Designing a nanobody against a Kitasatospora activator domain

A methionine near the end of a helix stands out at this site, offering a flexible, oily side chain right beside a charged glutamate. It belongs to the target, a bacterial transcriptional activator domain-containing protein from Kitasatospora indigofera, and the binder is a nanobody of 120 residues. All structures and binding effects described here are predicted by computer, and none is measured in a laboratory.

Target sequence: MTCNDANFEHLAERGLPQGAAGVLDLEAALRLVRGKPFDGDAGAHTWAAPLVQTMNTKIVTVAHTIAFQRIQDEVLDIDAARHAISTGLDVEPAAEVLYRDWMRVEHRAGNPVALRQFIAQVRQMAAEMGFDDVQDKTEQLIQQLTTSRGTAKLR

Starting nanobody: QVQLQESGGGLVQPGGSLRLSCAASGSISSRNLMGWYRQTPGNQRELVATISSFGNTRYADSLKGRFTISRENAENTVYLQMNSLKPEDTAIYYCKYWDFSRGPGIDSYWGQGTQVTVSS

Predicted complex (target, then binder):
């Protein structure tokens, strides 16, 4: 565990319970994700695997939380939301929750081409990973966003 | 453009172990997954395990606990440690690489496969 890992955990623990007020701490935490967790870990890819999995889960949770709060903002900082989602997808490219977040960002931003692209990508990801279909939540969101444009309120 | 080279297959007795390796070379993306599938004659390839460049793993439910996937990023190499092998694990094992960084689609690449045979 590196110094950046401990700093990440501190900022995440402080920011996660605070909703919108915690977003700046969470974004600061995410900026510490510059490379792979435990990257200097003496090449110990098997003995460190549980610690790596735990840290990666936290990174994805932080990314999702930032995106969720930014999507709720009165003025959407599109780039901040995209950056958070992209960082989380670097860690776990199969994280459907982050695809849902990205679809919400692009829908709210009025980007129907990007929205269709992420819908196609999440469906291909599910097929490639051996899932039968995307999760029910993802399918429901796709239907909501492709039949309700621009005025739908997201929860 | 990614090339995959598998190794480590072979003949092993029931209860034995094997370690498969797959080295990726070429245009390695920043957002990728690597993993293993297996295939018996007349059946579709089935997912065994995947691992991201950050070390996040997924396993087929039926294989969890006996197989471990790991990754050495300096060499872009993934490993599949297979323990407590059973005759039903006999299959061709294929390495797969997914590139998530290129536009709306996901590009994927397969290795040539390596035979694993579990027989007394």

Numbering runs sequentially along each chain and follows no antibody scheme. The methionine is target Met129, and its neighbor is Glu128. The nanobody meets the site with its framework and its three binding loops, CDR1, CDR2 and CDR3. Each candidate is made from, and compared with, the best design so far, called the template. Changes always refer to binder residues.

1. Phe54Leu, in CDR2, makes the nanobody much less likely to bind, by the model. The phenylalanine rests against target Val33, Lys36, Pro37, Asp90 and Val91, while its backbone hydrogen-bonds to target Asn56. With leucine, no reliable placement emerges. Leucine is also hydrophobic, so the missing feature is probably the broad, flat ring.

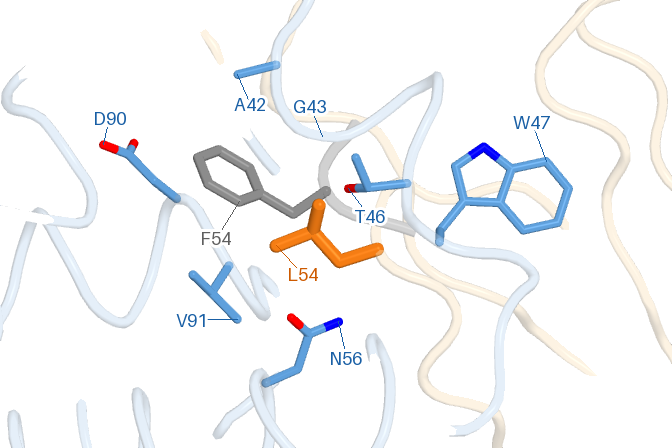
Phe54Leu near target Asn56, Asp90 and Val91, with the old side chain gray, the new one orange and target residues blue. Each close-up shows one of several predicted models, with close polar atoms joined by dashes; the description keeps to bonds found in a majority of the models.

2. Asn56Arg and Arg58Gln in CDR2, with Ile106Gly in CDR3, lower the modelled likelihood of binding. Arg56 takes over the salt bridge that Arg58 made with target Glu92, which Gln58 only grazes. Gly106 gives up the isoleucine's contacts with target Gln121, Gln124 and Met125. The nanobody shifts, and its Lys96 and Trp98 lose their hold on target Glu128. No single change can be blamed.

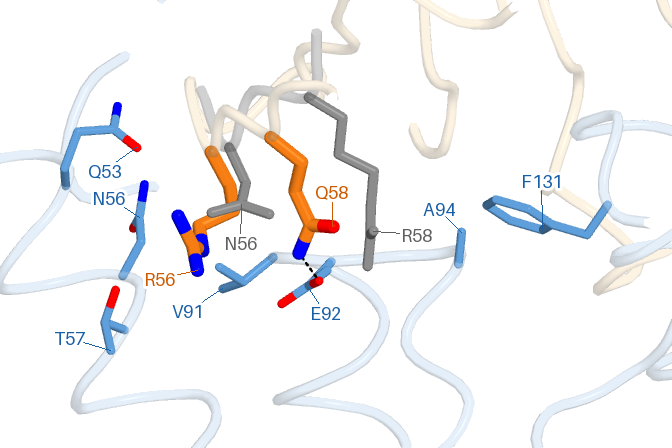
Asn56Arg and Arg58Gln near target Gln53, Asn56 and Glu92.

3. With Trp98Tyr in CDR3, the model finds binding far less likely. Tryptophan lies against target Glu128 and Met129, whereas the tyrosine variant has no dependable docking position. Both residues are aromatic, so one possibility is that tyrosine's hydroxyl fits poorly in this spot.

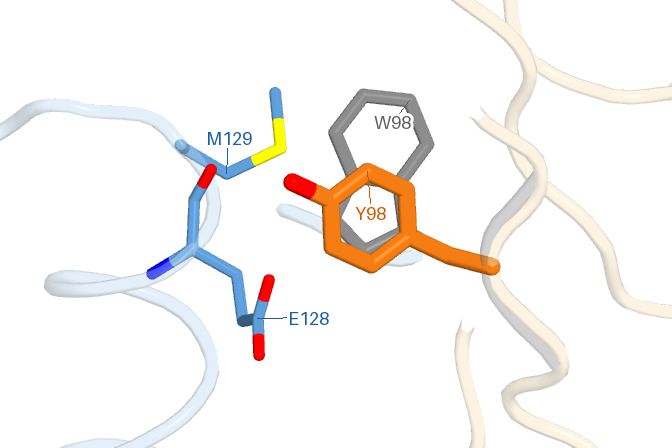
Trp98Tyr laid onto the template's pose, beside target Glu128 and Met129.

4. Asn56Gln, in CDR2, is more likely to bind, by the model, and becomes the template. The asparagine hydrogen-bonds to target Gln53 and Glu92 and touches target Asn56. Glutamine, longer by one carbon, lies against target Asn56 and Glu92 without those hydrogen bonds in this prediction. The extra reach may improve the fit, but the contacts do not clearly explain the gain.

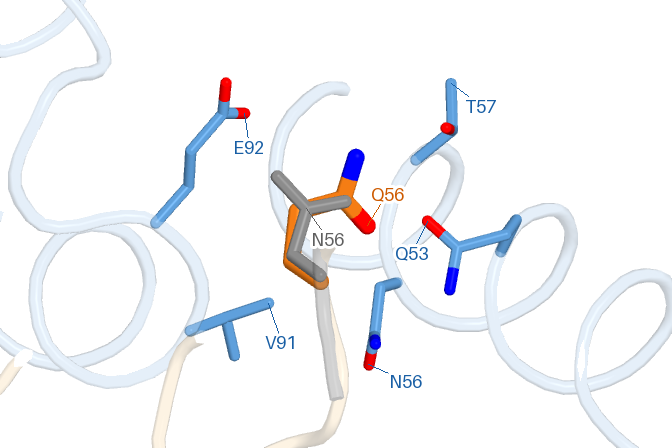
Asn56Gln among target Gln53, Asn56, Val91 and Glu92.

5. Gln56Trp in CDR2 and Lys96Phe at the base of CDR3 together make predicted binding much less likely. In the template, Gln56 touches target Asn56 and Glu92, and Lys96 forms a salt bridge and a backbone hydrogen bond with target Glu128. The candidate cannot be placed with confidence. Tryptophan may crowd its polar surroundings and phenylalanine cannot pair with a charge, so either could be responsible.

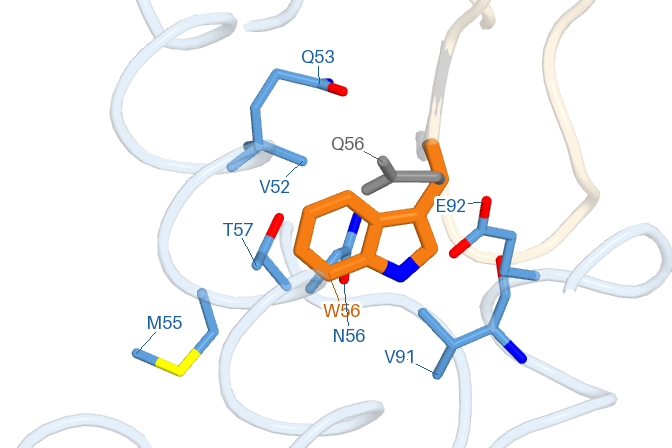
Gln56Trp laid onto the template's pose, near target Gln53, Asn56 and Glu92.

6. Arg31Lys, in CDR1, leaves the nanobody far less likely to bind in the model. Arginine forms a salt bridge with target Asp90, hydrogen-bonds to the side chain and backbone of Ser86, and leans on Leu89 and Pro93. Lysine keeps the charge but yields no trustworthy complex. Arginine's flat guanidinium group, which donates hydrogen bonds in several directions, seems to supply something that charge alone cannot.

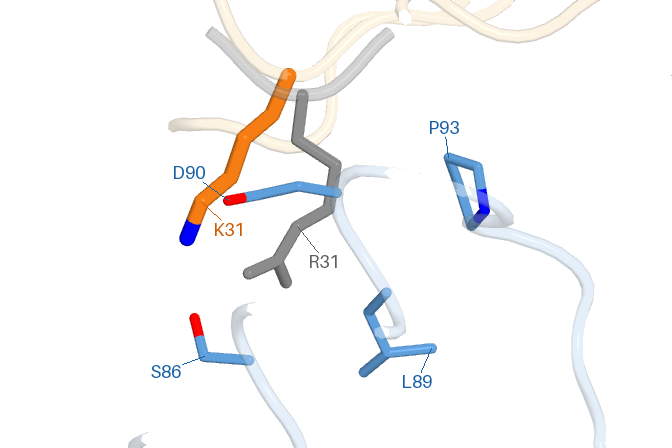
Arg31Lys laid onto the template's pose, with target Ser86, Leu89, Asp90 and Pro93.

7. Thr50Leu, at the start of CDR2, sharply reduces the computed chance of binding. Threonine sits against target Met129, and with leucine the model settles on no clear arrangement. A more hydrophobic partner might seem to suit methionine, but there may be no room for the larger side chain.

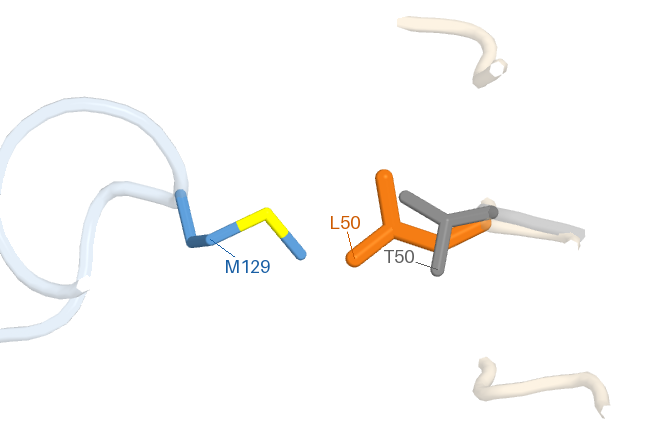
Thr50Leu laid onto the template's pose, next to target Met129.

8. Phe100Trp and Ile106Val, both in CDR3, give a candidate that the model rates much less likely to bind. Trp100 keeps the phenylalanine's contacts with target Pro93 and Met125, adding Met129 and a hydrogen bond to Glu128. Val106, however, loses the isoleucine's hold on the target helix around Gln124. The nanobody shifts: its Pro104 and Gly105 gain contacts, while its Arg31, Leu33 and Gln56 lose some. Local gains can evidently accompany a poorer overall fit.

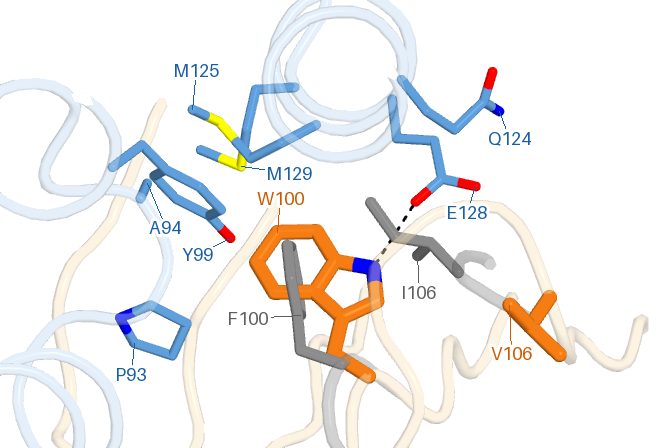
Phe100Trp and Ile106Val near target Pro93, Gln124, Met125, Glu128 and Met129.

9. Phe54Tyr in CDR2 and Trp98Phe in CDR3 raise the predicted likelihood of binding, and both enter the template. Tyr54 keeps the ring against target Pro37, Asp90 and Val91, touches Lys36 in place of Val33, and adds a hydrogen bond to the backbone of Gly35. Phe98 meets target Glu128 and Met129 as tryptophan does. The new hydrogen bond is a plausible benefit, though neither change is tested alone. Phe98 also fits the idea that the hydroxyl troubles candidate 3.

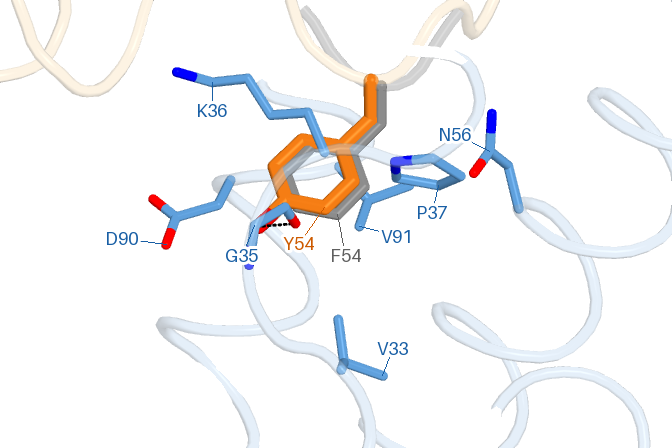
Phe54Tyr with target Gly35, Lys36, Pro37, Asp90 and Val91.

10. Arg31Ile, in CDR1, is much less likely to bind, according to the model. Isoleucine can replace neither the salt bridge to target Asp90 nor the hydrogen bonds to Ser86, and no convincing complex forms. Taken with the lysine result, this suggests that the position needs arginine's reach and polar head together.

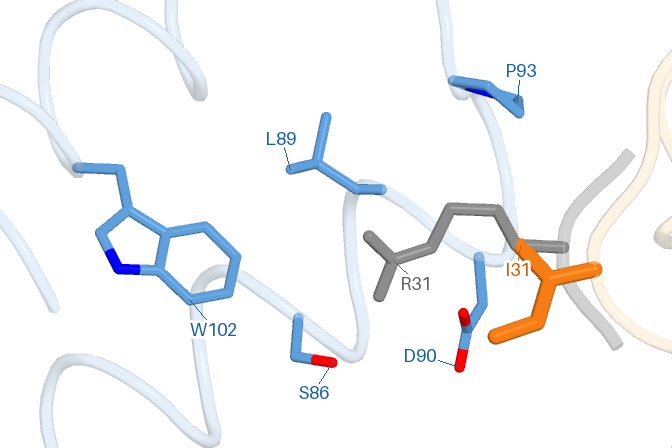
Arg31Ile laid onto the template's pose, near target Ser86, Leu89, Asp90 and Pro93.

11. After Asn32Ser in CDR1, the nanobody is about as likely to bind as before, by the model. Both small polar side chains only brush target Pro93, so there is probably little to gain or lose in the exchange. The template keeps its asparagine.

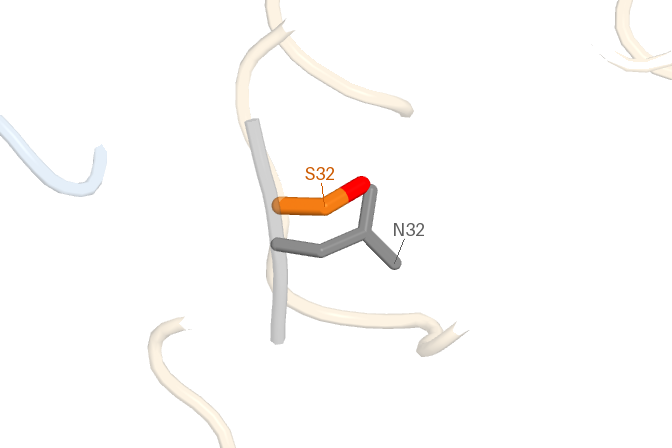
Asn32Ser, with no target residue close enough to be drawn.

12. Gly55Asp in CDR2, combined with Phe100Trp and Gly103Leu in CDR3, makes modelled binding far less likely. In the template, the backbone of Gly55 hydrogen-bonds to target Gln53, Phe100 lies on Pro93 and Met125, and Gly103 skims Gln121. The candidate's position is uncertain. Replacing glycines can restrict a loop's shape, and tryptophan adds bulk, but these effects cannot be separated here.

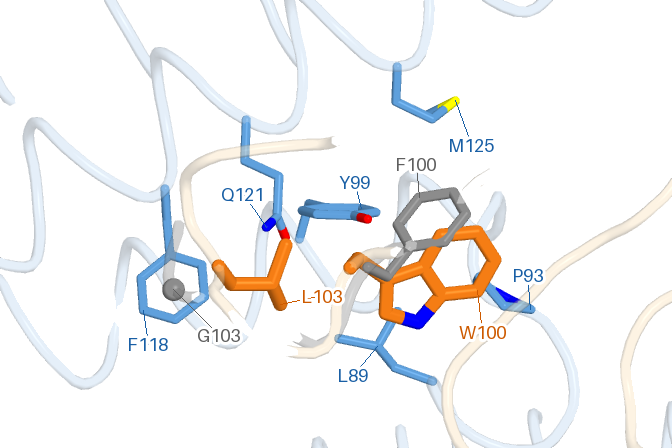
Phe100Trp and Gly103Leu laid onto the template's pose, near target Pro93, Gln121 and Met125.

13. Tyr54Val, in CDR2, brings a large drop in the predicted chance of binding. Tyrosine spans the target surface from Gly35 and Pro37 to Asp90 and Val91, whereas valine touches only target Asn56 and Glu92. The nanobody moves, breaking the hydrogen bond from its framework Tyr37 to target Glu128 and the contact of its Thr50 with Met129. As with leucine, losing the ring seems to unsettle the whole interface.

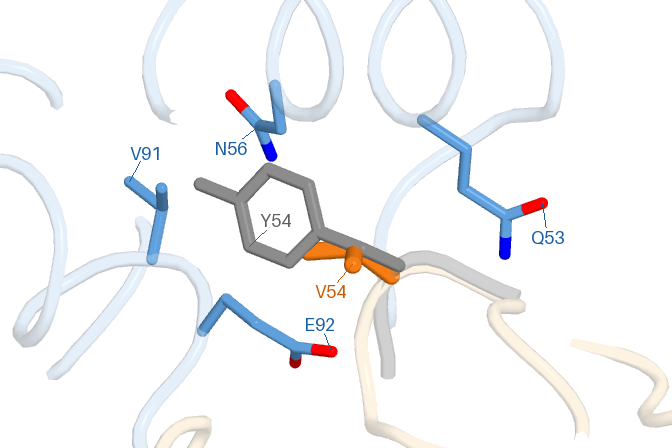
Tyr54Val near target Asn56, Val91 and Glu92, with the old binder laid onto the new pose.

14. The model judges a candidate with Thr57Arg in CDR2 and Phe100Ile in CDR3 much less likely to bind. Thr57 hydrogen-bonds to target Gln53 through both side chain and backbone, and Phe100 covers Pro93 and Met125. With both replaced, no firm binding geometry appears. Isoleucine may cover that hydrophobic patch poorly, although the long, charged arginine could also be the cause.

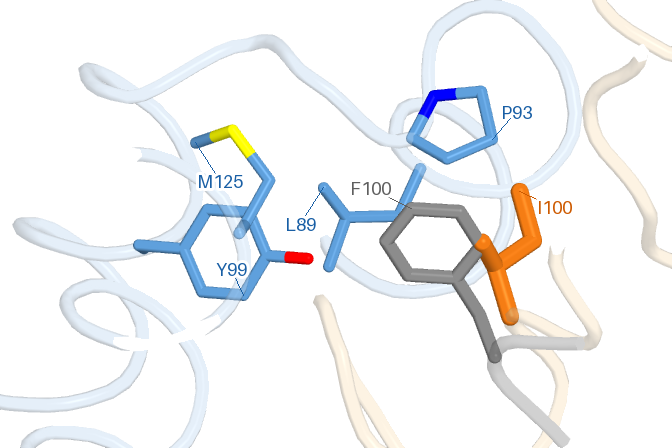
Phe100Ile laid onto the template's pose, with target Leu89, Pro93, Tyr99 and Met125.

15. Gln56Thr, Thr57Phe and Arg58Tyr, consecutive in CDR2, make binding more likely in the model, and all are carried forward. Gln56 hydrogen-bonds to target Gln53 and Asn56 in the current template; Thr56 keeps the bond to Asn56 and exchanges the other for the backbone of Val91. Phe57 retains the backbone bond to target Gln53 and extends its ring to Ala49. Tyr58 makes no lasting contact, giving up arginine's salt bridge to target Glu92 and its touch on Phe131. Binder Tyr54 and Gly55 also lose contacts with target Gly35 and Gln53, respectively. The new interactions may outweigh these losses, but the credit belongs to the set.

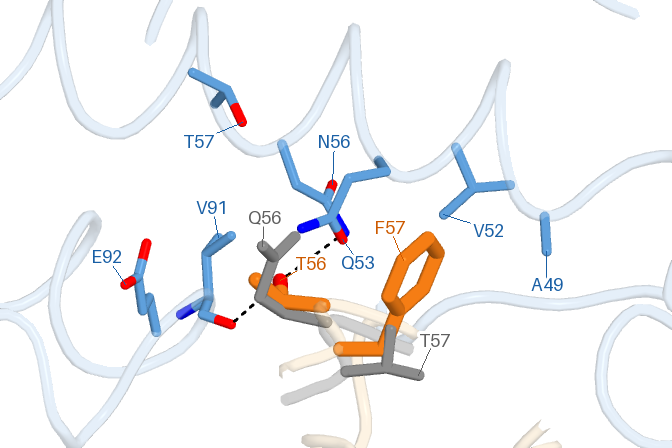
Gln56Thr and Thr57Phe near target Ala49, Gln53, Asn56, Val91 and Glu92.

16. Leu33Asn in CDR1 with Tyr54Leu in CDR2 is far less likely to bind, by the model. Leu33 rests on target Pro93 and Met129, while polar Asn33 only grazes Asp90 and Pro93. Leu54 makes glancing contacts and lacks tyrosine's hydrogen bond, which in this template reaches the backbone of target Lys36. The nanobody shifts, and its Arg31 lets go of target Ser86 and Leu89. Candidate 1 suggests that Leu54 could suffice, leaving the cost of Asn33 unknown.

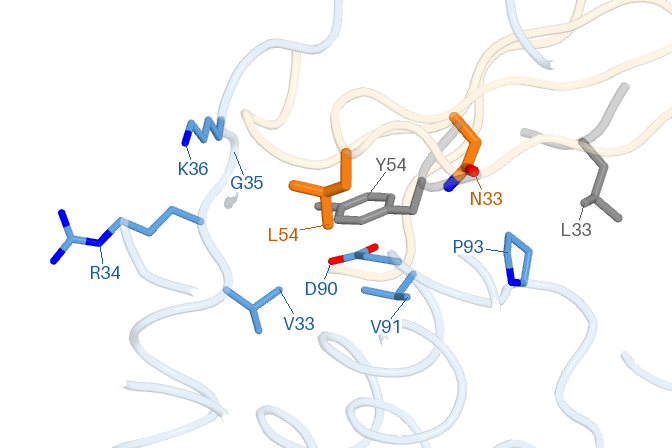
Tyr54Leu and Leu33Asn near target Gly35, Asp90, Val91 and Pro93.

17. Ser52Ile and Tyr54Thr in CDR2, along with Lys96His at the base of CDR3, leave predicted binding much less likely. Ser52 hydrogen-bonds to the backbone of target Val91, Tyr54 fills the surface by Pro37, and Lys96 pairs with Glu128. The candidate has no credible placement. Isoleucine lacks a hydroxyl, threonine lacks a ring, and histidine is shorter than lysine and mostly neutral, so each may contribute.

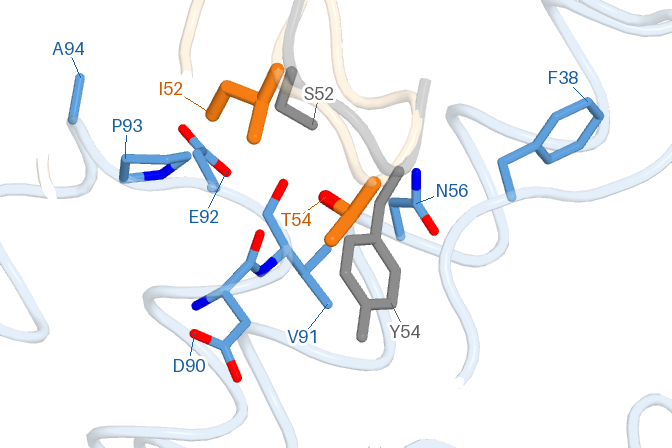
Tyr54Thr and Ser52Ile laid onto the template's pose, near target Asp90, Val91 and Glu92.

The best design is candidate 15, which differs from the start by Phe54Tyr, Asn56Thr, Thr57Phe, Arg58Tyr and Trp98Phe. By the model, it is far more likely to bind than the starting nanobody, and its interface is predicted with confidence.

Final nanobody: QVQLQESGGGLVQPGGSLRLSCAASGSISSRNLMGWYRQTPGNQRELVATISSYGTFYYADSLKGRFTISRENAENTVYLQMNSLKPEDTAIYYCKYFDFSRGPGIDSYWGQGTQVTVSS

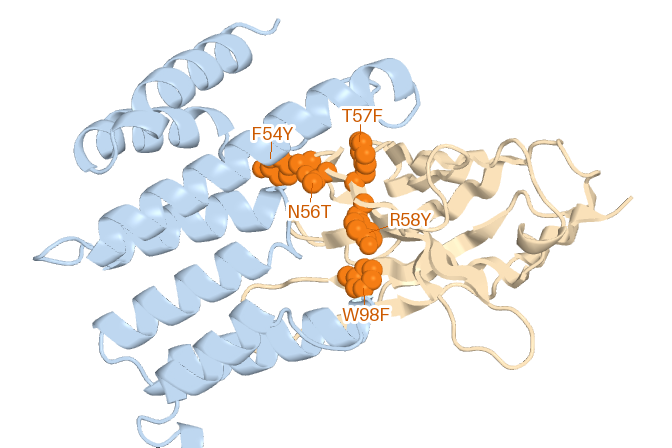
The whole final complex, with the target pale blue, the binder pale orange and the side chains that differ from the start as orange spheres.

For this target, the predictions favor arginine at binder position 31, facing target Ser86 and Asp90, and an aromatic ring at 54, between target Pro37 and Val91. Around target Met129, they favor a compact threonine at 50 and phenylalanine or tryptophan at 98. Near target Ala49, Gln53 and Val91, they favor a small polar residue at 56 with phenylalanine at 57, as tested alongside Tyr58. A salt bridge to target Glu92 appears dispensable in that setting.

The best predictions also keep binder Leu33, Phe100 and Ile106 as hydrophobic cover for target Pro93, Met125 and Met129, Ser52 for its hydrogen bond to Val91, and Lys96 as the charged partner of Glu128. These are altered only in combinations, so their individual importance is less certain. The changes to avoid, by the model, are lysine or isoleucine at 31, leucine at 50, non-aromatic residues at 54 and tyrosine at 98, even though several look conservative on paper.